# Shaping a minibinder for a histidine kinase domain

A proline set inside a helix, surrounded by leucines, marks this site on a histidine kinase dimerization/phospho-acceptor domain-containing protein from unclassified Nocardioides.

Target: MVPAAAGSSDTTQTKILDLAAGLNHHLRTPLTILVAHSELLTTHAETLPTGQRATVHALDQAVQHLNDAVGRVCDLLREVQVRAHH

Starting binder, 91 residues: MSRRERRRGALREELERAERAQRNFEREFFRPVAAFLRLTADGDPEIQALRRGIAREAVRYGERRGFDLERLREEDPELARLYEEIARAAR

Modelled complex:
Amino acid sequence: MVPAAAGSSDTTQTKILDLAAGLNHHLRTPLTILVAHSELLTTHAETLPTGQRATVHALDQAVQHLNDAVGRVCDLLREVQVRAHH
Amino acid sequence: MSRRERRRGALREELERAERAQRNFEREFFRPVAAFLRLTADGDPEIQALRRGIAREAVRYGERRGFDLERLREEDPELARLYEEIARAAR
Repeated sequence: MVPAAAGSSDTTQTKILDLAAGLNHHLRTPLTILVAHSELLTTHAETLPTGQRATVHALDQAVQHLNDAVGRVCDLLREVQVRAHH
Repeated sequence: MSRRERRRGALREELERAERAQRNFEREFFRPVAAFLRLTADGDPEIQALRRGIAREAVRYGERRGFDLERLREEDPELARLYEEIARAAR
């Protein structure tokens, strides 16, 4: 038996899956490149004035924090999908 | 201009580009989080708990990043609006 709201619920779940896939494929992969770029900047930071050196380290921390936040949100979105299917 | 000065100039340009990319990624992260929150506004209590958890991860990022909302409204109005919406859901 298929409830009348099943189509609406399926559409919402499809949209959530699309958001999770988008985060994973369209953000995490390019973010990995930015992480690598930030590490390169950090390696050469000593050739910059002290103010710009501090900015490089702040950027590296922000990039790492963003990467972590994206990962945790992706995990939570996956959990939403699991619970929706149970 | 010396070789050392050219190298410093190239690094400054790379830093500025990376800063712009980071901001673009912040928008690309907050947009789908906000979209998720809108899609799940009427979810059951178990979904509401997960919803709050997702919002809180984005808020924690903003706090670690040092977002100043008044300044953010001037610099990136879309990101500011997204952050405000997400922060409301995190409460």

All structures and binding effects here are computed, and none is measured. Each variant changes the binder and is compared with the baseline, the best design so far.

## 1. F25W

Binder F25 rests against target L27, P30, L31 and L34. Is F25W likely to harm binding?

Prediction: Yes, severely. No reliable complex emerges, perhaps because tryptophan is too bulky for this nonpolar patch.

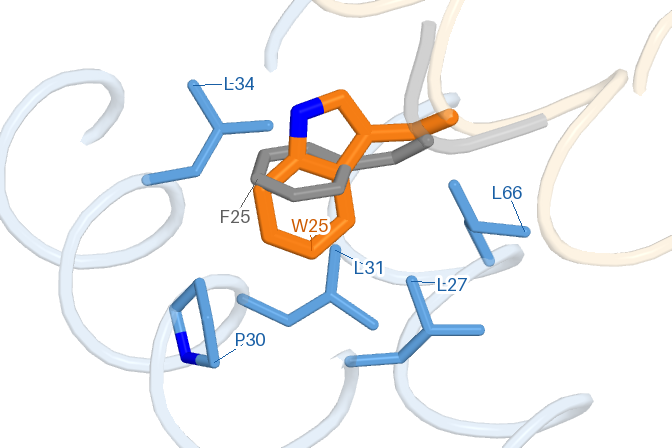
F25W by target L27, P30, L31 and L34, with the old side chain gray, the new orange and the target blue. The close-ups each come from a single predicted structure, whose polar contacts are dashed; the description keeps to bonds found in a majority of the models.

## 2. E14V/E26F

Binder E14 grazes target H37 and L41, while E26 grazes L66. Is binding lower or higher after E14V/E26F?

Prediction: Much lower. The binder's placement becomes uncertain, which the loss of such faint contacts does not explain.

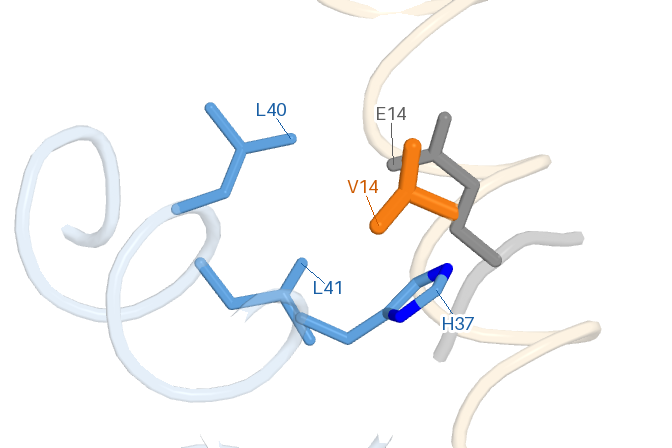
E14V near target H37, L40 and L41.

## 3. E14L/E57R

Binder E14 lies at the interface's edge, and E57 forms a salt bridge with target R72. Does E14L/E57R lose or gain affinity?

Prediction: It loses heavily, with no dependable binding arrangement. Arginine could repel target R72, though E14L may also contribute.

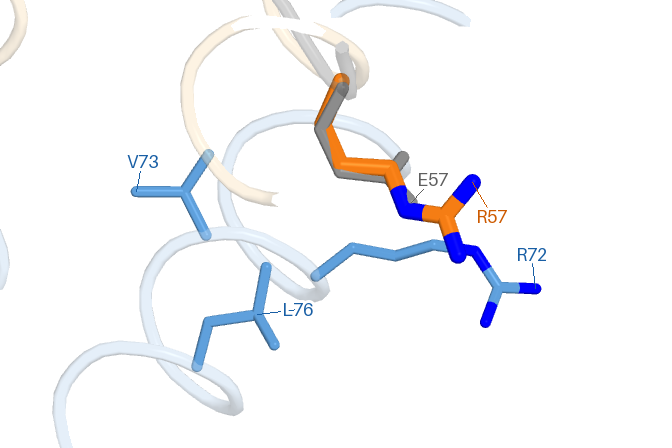
E57R near target R72, V73 and L76.

## 4. E28W/Y61I

Binder E28 brushes target L23 and L27, and Y61 lies against H65 and L66. Is E28W/Y61I likely to be harmful?

Prediction: Yes, very. The model cannot settle on a complex. Added tryptophan bulk or the missing tyrosine ring could be responsible.

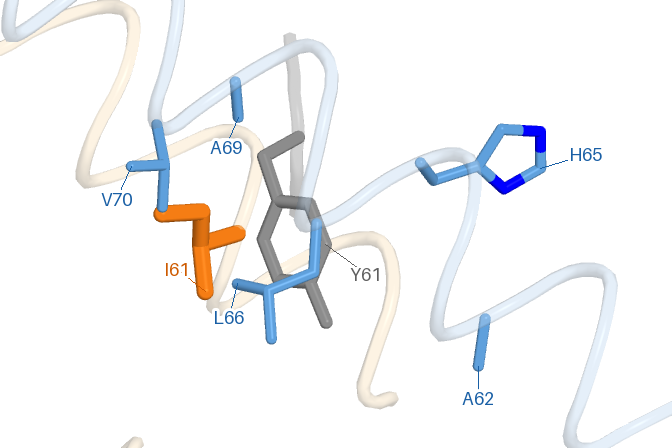
Y61I near target H65 and L66.

## 5. E14T

Binder E14 only skims target H37 and L41. Is binding lower or higher after E14T alone?

Prediction: Far lower, without a trustworthy placement. The contacts do not explain why. All three replacements remove a negative charge, so glutamate may support the binder's helix or overall charge balance.

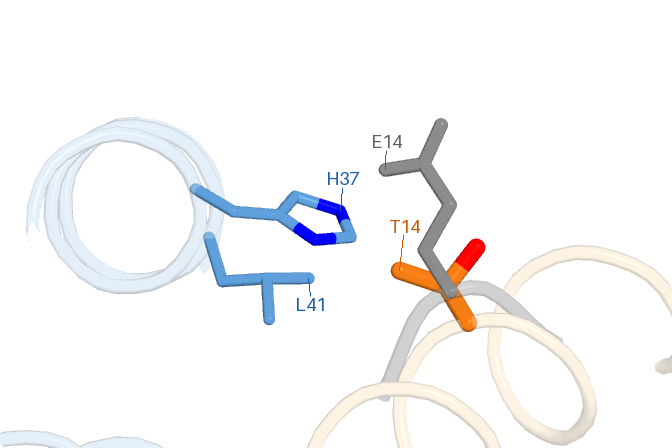
E14T, overlaid on the earlier design's pose, near target H37 and L41.

## 6. L11R/R65Y

Binder L11 nestles against target H44 and L48, and R65 touches A62. Does L11R/R65Y lose or gain affinity?

Prediction: It loses a great deal, and the complex is uncertain. A charge may suit the leucine's site poorly, but the two effects cannot be separated.

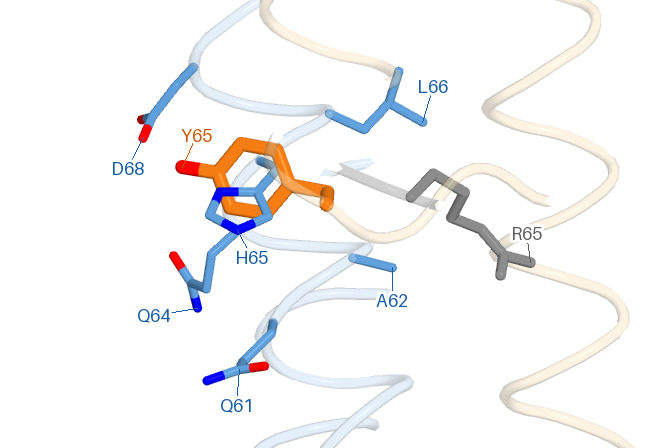
R65Y, overlaid on the earlier design's pose, near target Q61, A62 and H65.

## 7. R6L/F25M

Binder R6 has no lasting target contact, while F25 covers the patch around target P30. Is R6L/F25M likely to hurt binding?

Prediction: No, it likely helps, and becomes the baseline. Binder M25 keeps target L27, P30, L31 and L34, and L6 stays out of contact. Flexible methionine may fit where tryptophan cannot, although R6L could contribute indirectly.

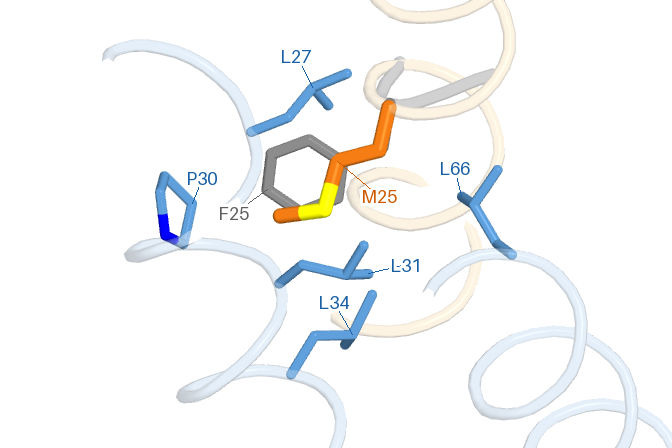
F25M against target L27, P30, L31 and L34.

## 8. F29M/Y61A

Binder F29 sits among target L27, L66, A69, V70 and V73, with Y61 against H65 and L66. Is binding lower or higher after F29M/Y61A?

Prediction: Much lower, with no convincing complex. Removing both rings probably leaves too much nonpolar surface uncovered.

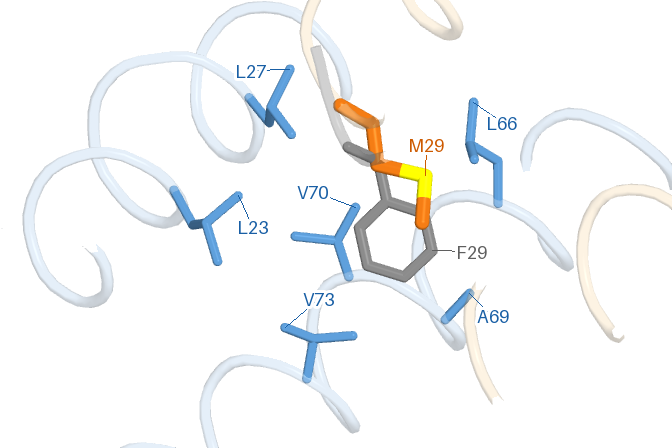
F29M among target L27, L66, A69, V70 and V73.

## 9. Q22E/R64E

Binder Q22 meets target L59, A62 and V63, and R64 leans on H65. Does Q22E/R64E lose or gain affinity?

Prediction: It loses affinity. Binder E22 adds target L34 to those contacts, and E64 hydrogen-bonds to H65. The cost of placing a charge among nonpolar side chains at position 22 may outweigh these gains.

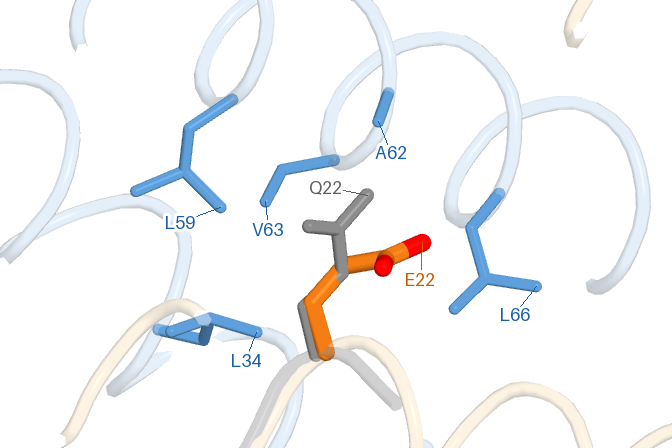
Q22E near target L34, L59, A62 and V63.

## 10. Y61G

Binder Y61 covers target H65 and L66. Is Y61G likely to be harmful?

Prediction: Yes. Glycine holds no steady target contact, and small gains elsewhere, such as binder E26 meeting target L66, do not compensate. The ring probably supplies useful packing, and glycine may also loosen the helix.

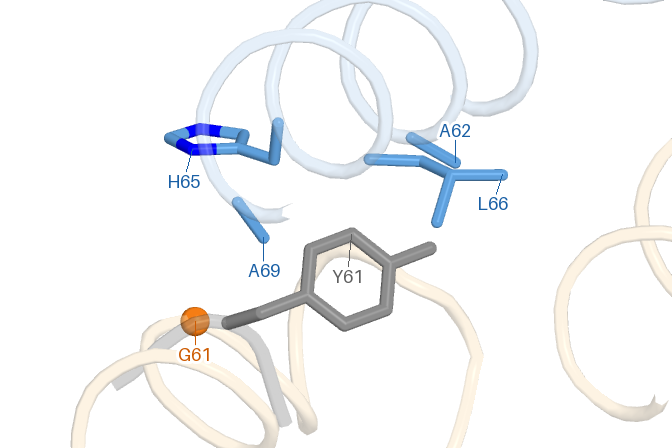
Y61G near target H65 and L66.

## 11. L50H

Binder L50 contacts target E79, V80 and R83. Is binding lower or higher after L50H?

Prediction: Far lower, with no credible placement. A polar ring probably substitutes poorly for leucine against target V80.

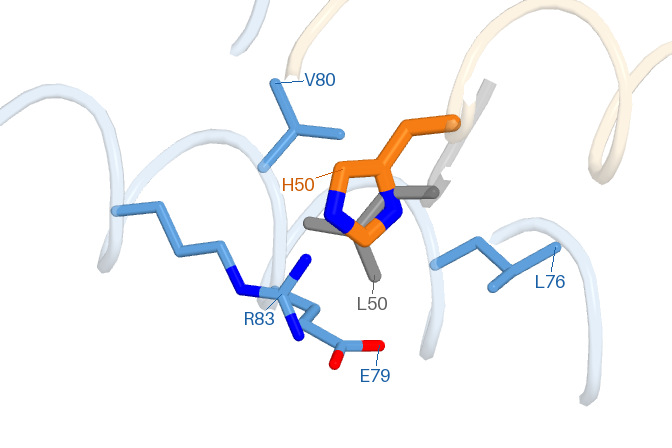
L50H near target E79, V80 and R83.

## 12. L39R

Binder L39 rests on target K15. Does L39R lose or gain affinity?

Prediction: It gains affinity and becomes the baseline. Binder R39 still lies along target K15, adding a backbone hydrogen bond to it and a salt bridge with D18. These polar links plausibly explain the gain, though nearby packing also shifts: binder F36 trades target L77 for K15 and L19.

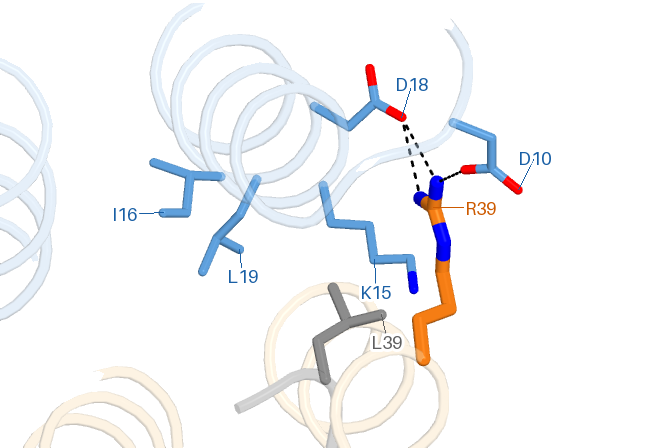
L39R beside target K15 and D18.

## 13. I54F/R65M

Binder I54 fits against target V73 and L77, and R65 touches A62. Is I54F/R65M likely to harm binding?

Prediction: Yes, greatly, leaving the complex unresolved. Phenylalanine may crowd the site, but both variants that replace binder R65 fare badly, so its loss may matter too.

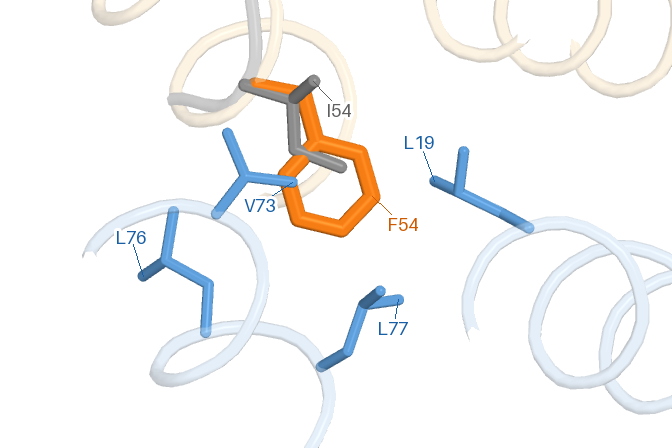
I54F near target V73, L76 and L77.

## 14. F29I/I47Q

Binder F29 now spans target L23, L27, L66, A69, V70 and V73, while I47 touches T12. Is binding lower or higher after F29I/I47Q?

Prediction: Much lower, with no secure placement. Isoleucine, like methionine, may underfill the ring's pocket, though neither is tested alone and glutamine could add a penalty.

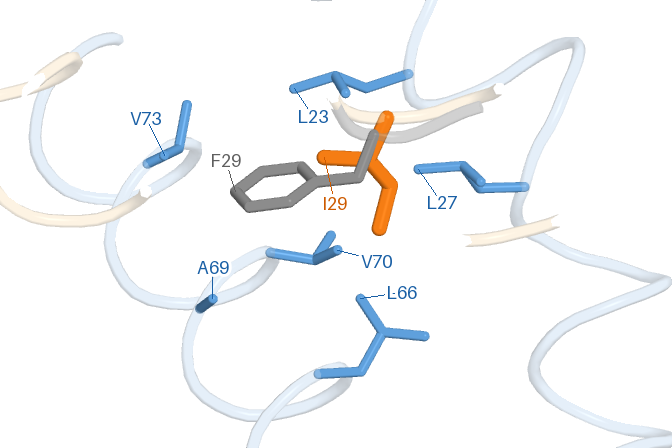
F29I among target L23, L27, L66, V70 and V73.

## 15. Q22L/I47M

Binder Q22 contacts target L34, L59, A62 and V63, and I47 meets T12. Does Q22L/I47M lose or gain affinity?

Prediction: It gains, becoming the baseline. Binder L22 keeps target L34, L59 and V63, while M47 reaches I16 as well as T12. Both seem to match nonpolar surroundings, so neither earns sole credit.

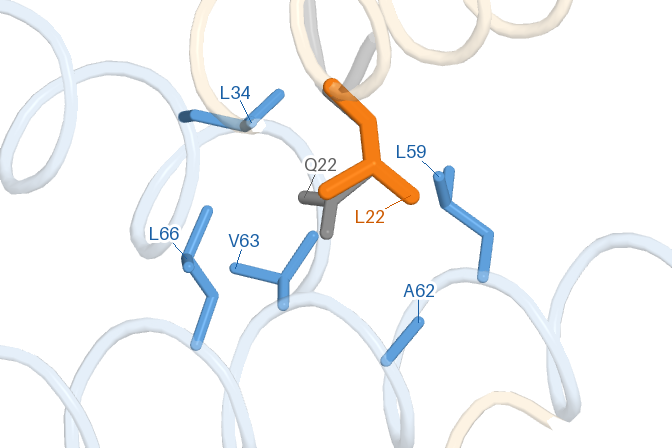
Q22L against target L34, L59 and V63.

## 16. E26M/F36M

Binder E26 grazes target L66, and F36 lies across K15, I16 and L19. Is E26M/F36M likely to be harmful?

Prediction: Yes, strongly. Binder M26 still only grazes target L66, while M36 retains just L19. Farther away, binder L11 loses target L48 and E57 loses V73, although Y61 gains a hydrogen bond to the A62 backbone. The missing ring is a plausible but unisolated cause.

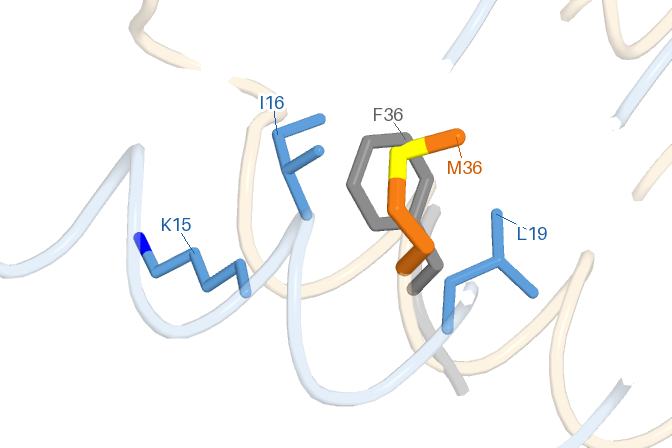
F36M near target K15, I16 and L19.

## What does this target want from a binder?

The best design is variant 15, carrying R6L/Q22L/F25M/L39R/I47M. It is predicted to bind far better than the start, with a confidently modelled interface.

Final binder: MSRRELRRGALREELERAERALRNMEREFFRPVAAFLRRTADGDPEMQALRRGIAREAVRYGERRGFDLERLREEDPELARLYEEIARAAR

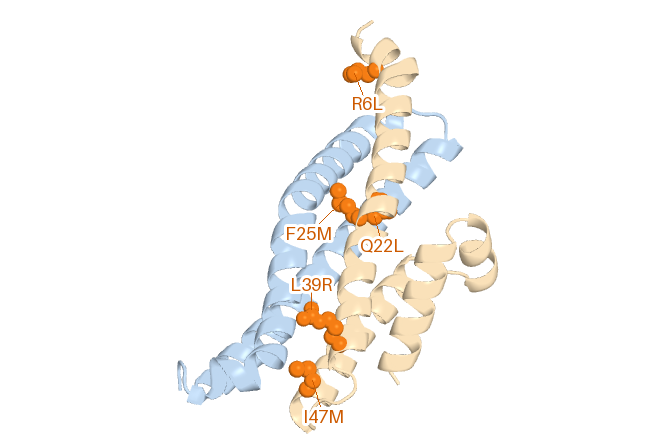
The final complex, with the target pale blue, the binder pale orange and changed side chains as orange spheres.

The predictions favor a long nonpolar face spread over two binder helices. On the first, they favor leucine at 11 and 22, methionine at 25 against target P30, and phenylalanine at 29 and 36. On the second, they favor methionine at 47, leucine at 50, isoleucine at 54 and tyrosine at 61. Many of these preferences rest on paired substitutions and remain tentative.

Around that face, the favored design pairs opposite charges: binder R39 with target D18, E46 with R83, E57 with R72, and R60 and R64 with D68. Binder E14 appears worth keeping despite its faint contacts.

The predictions argue against extra bulk at binder positions 25 and possibly 54, stripping the rings at 29, 36 or 61, and putting polar or charged groups into the nonpolar face.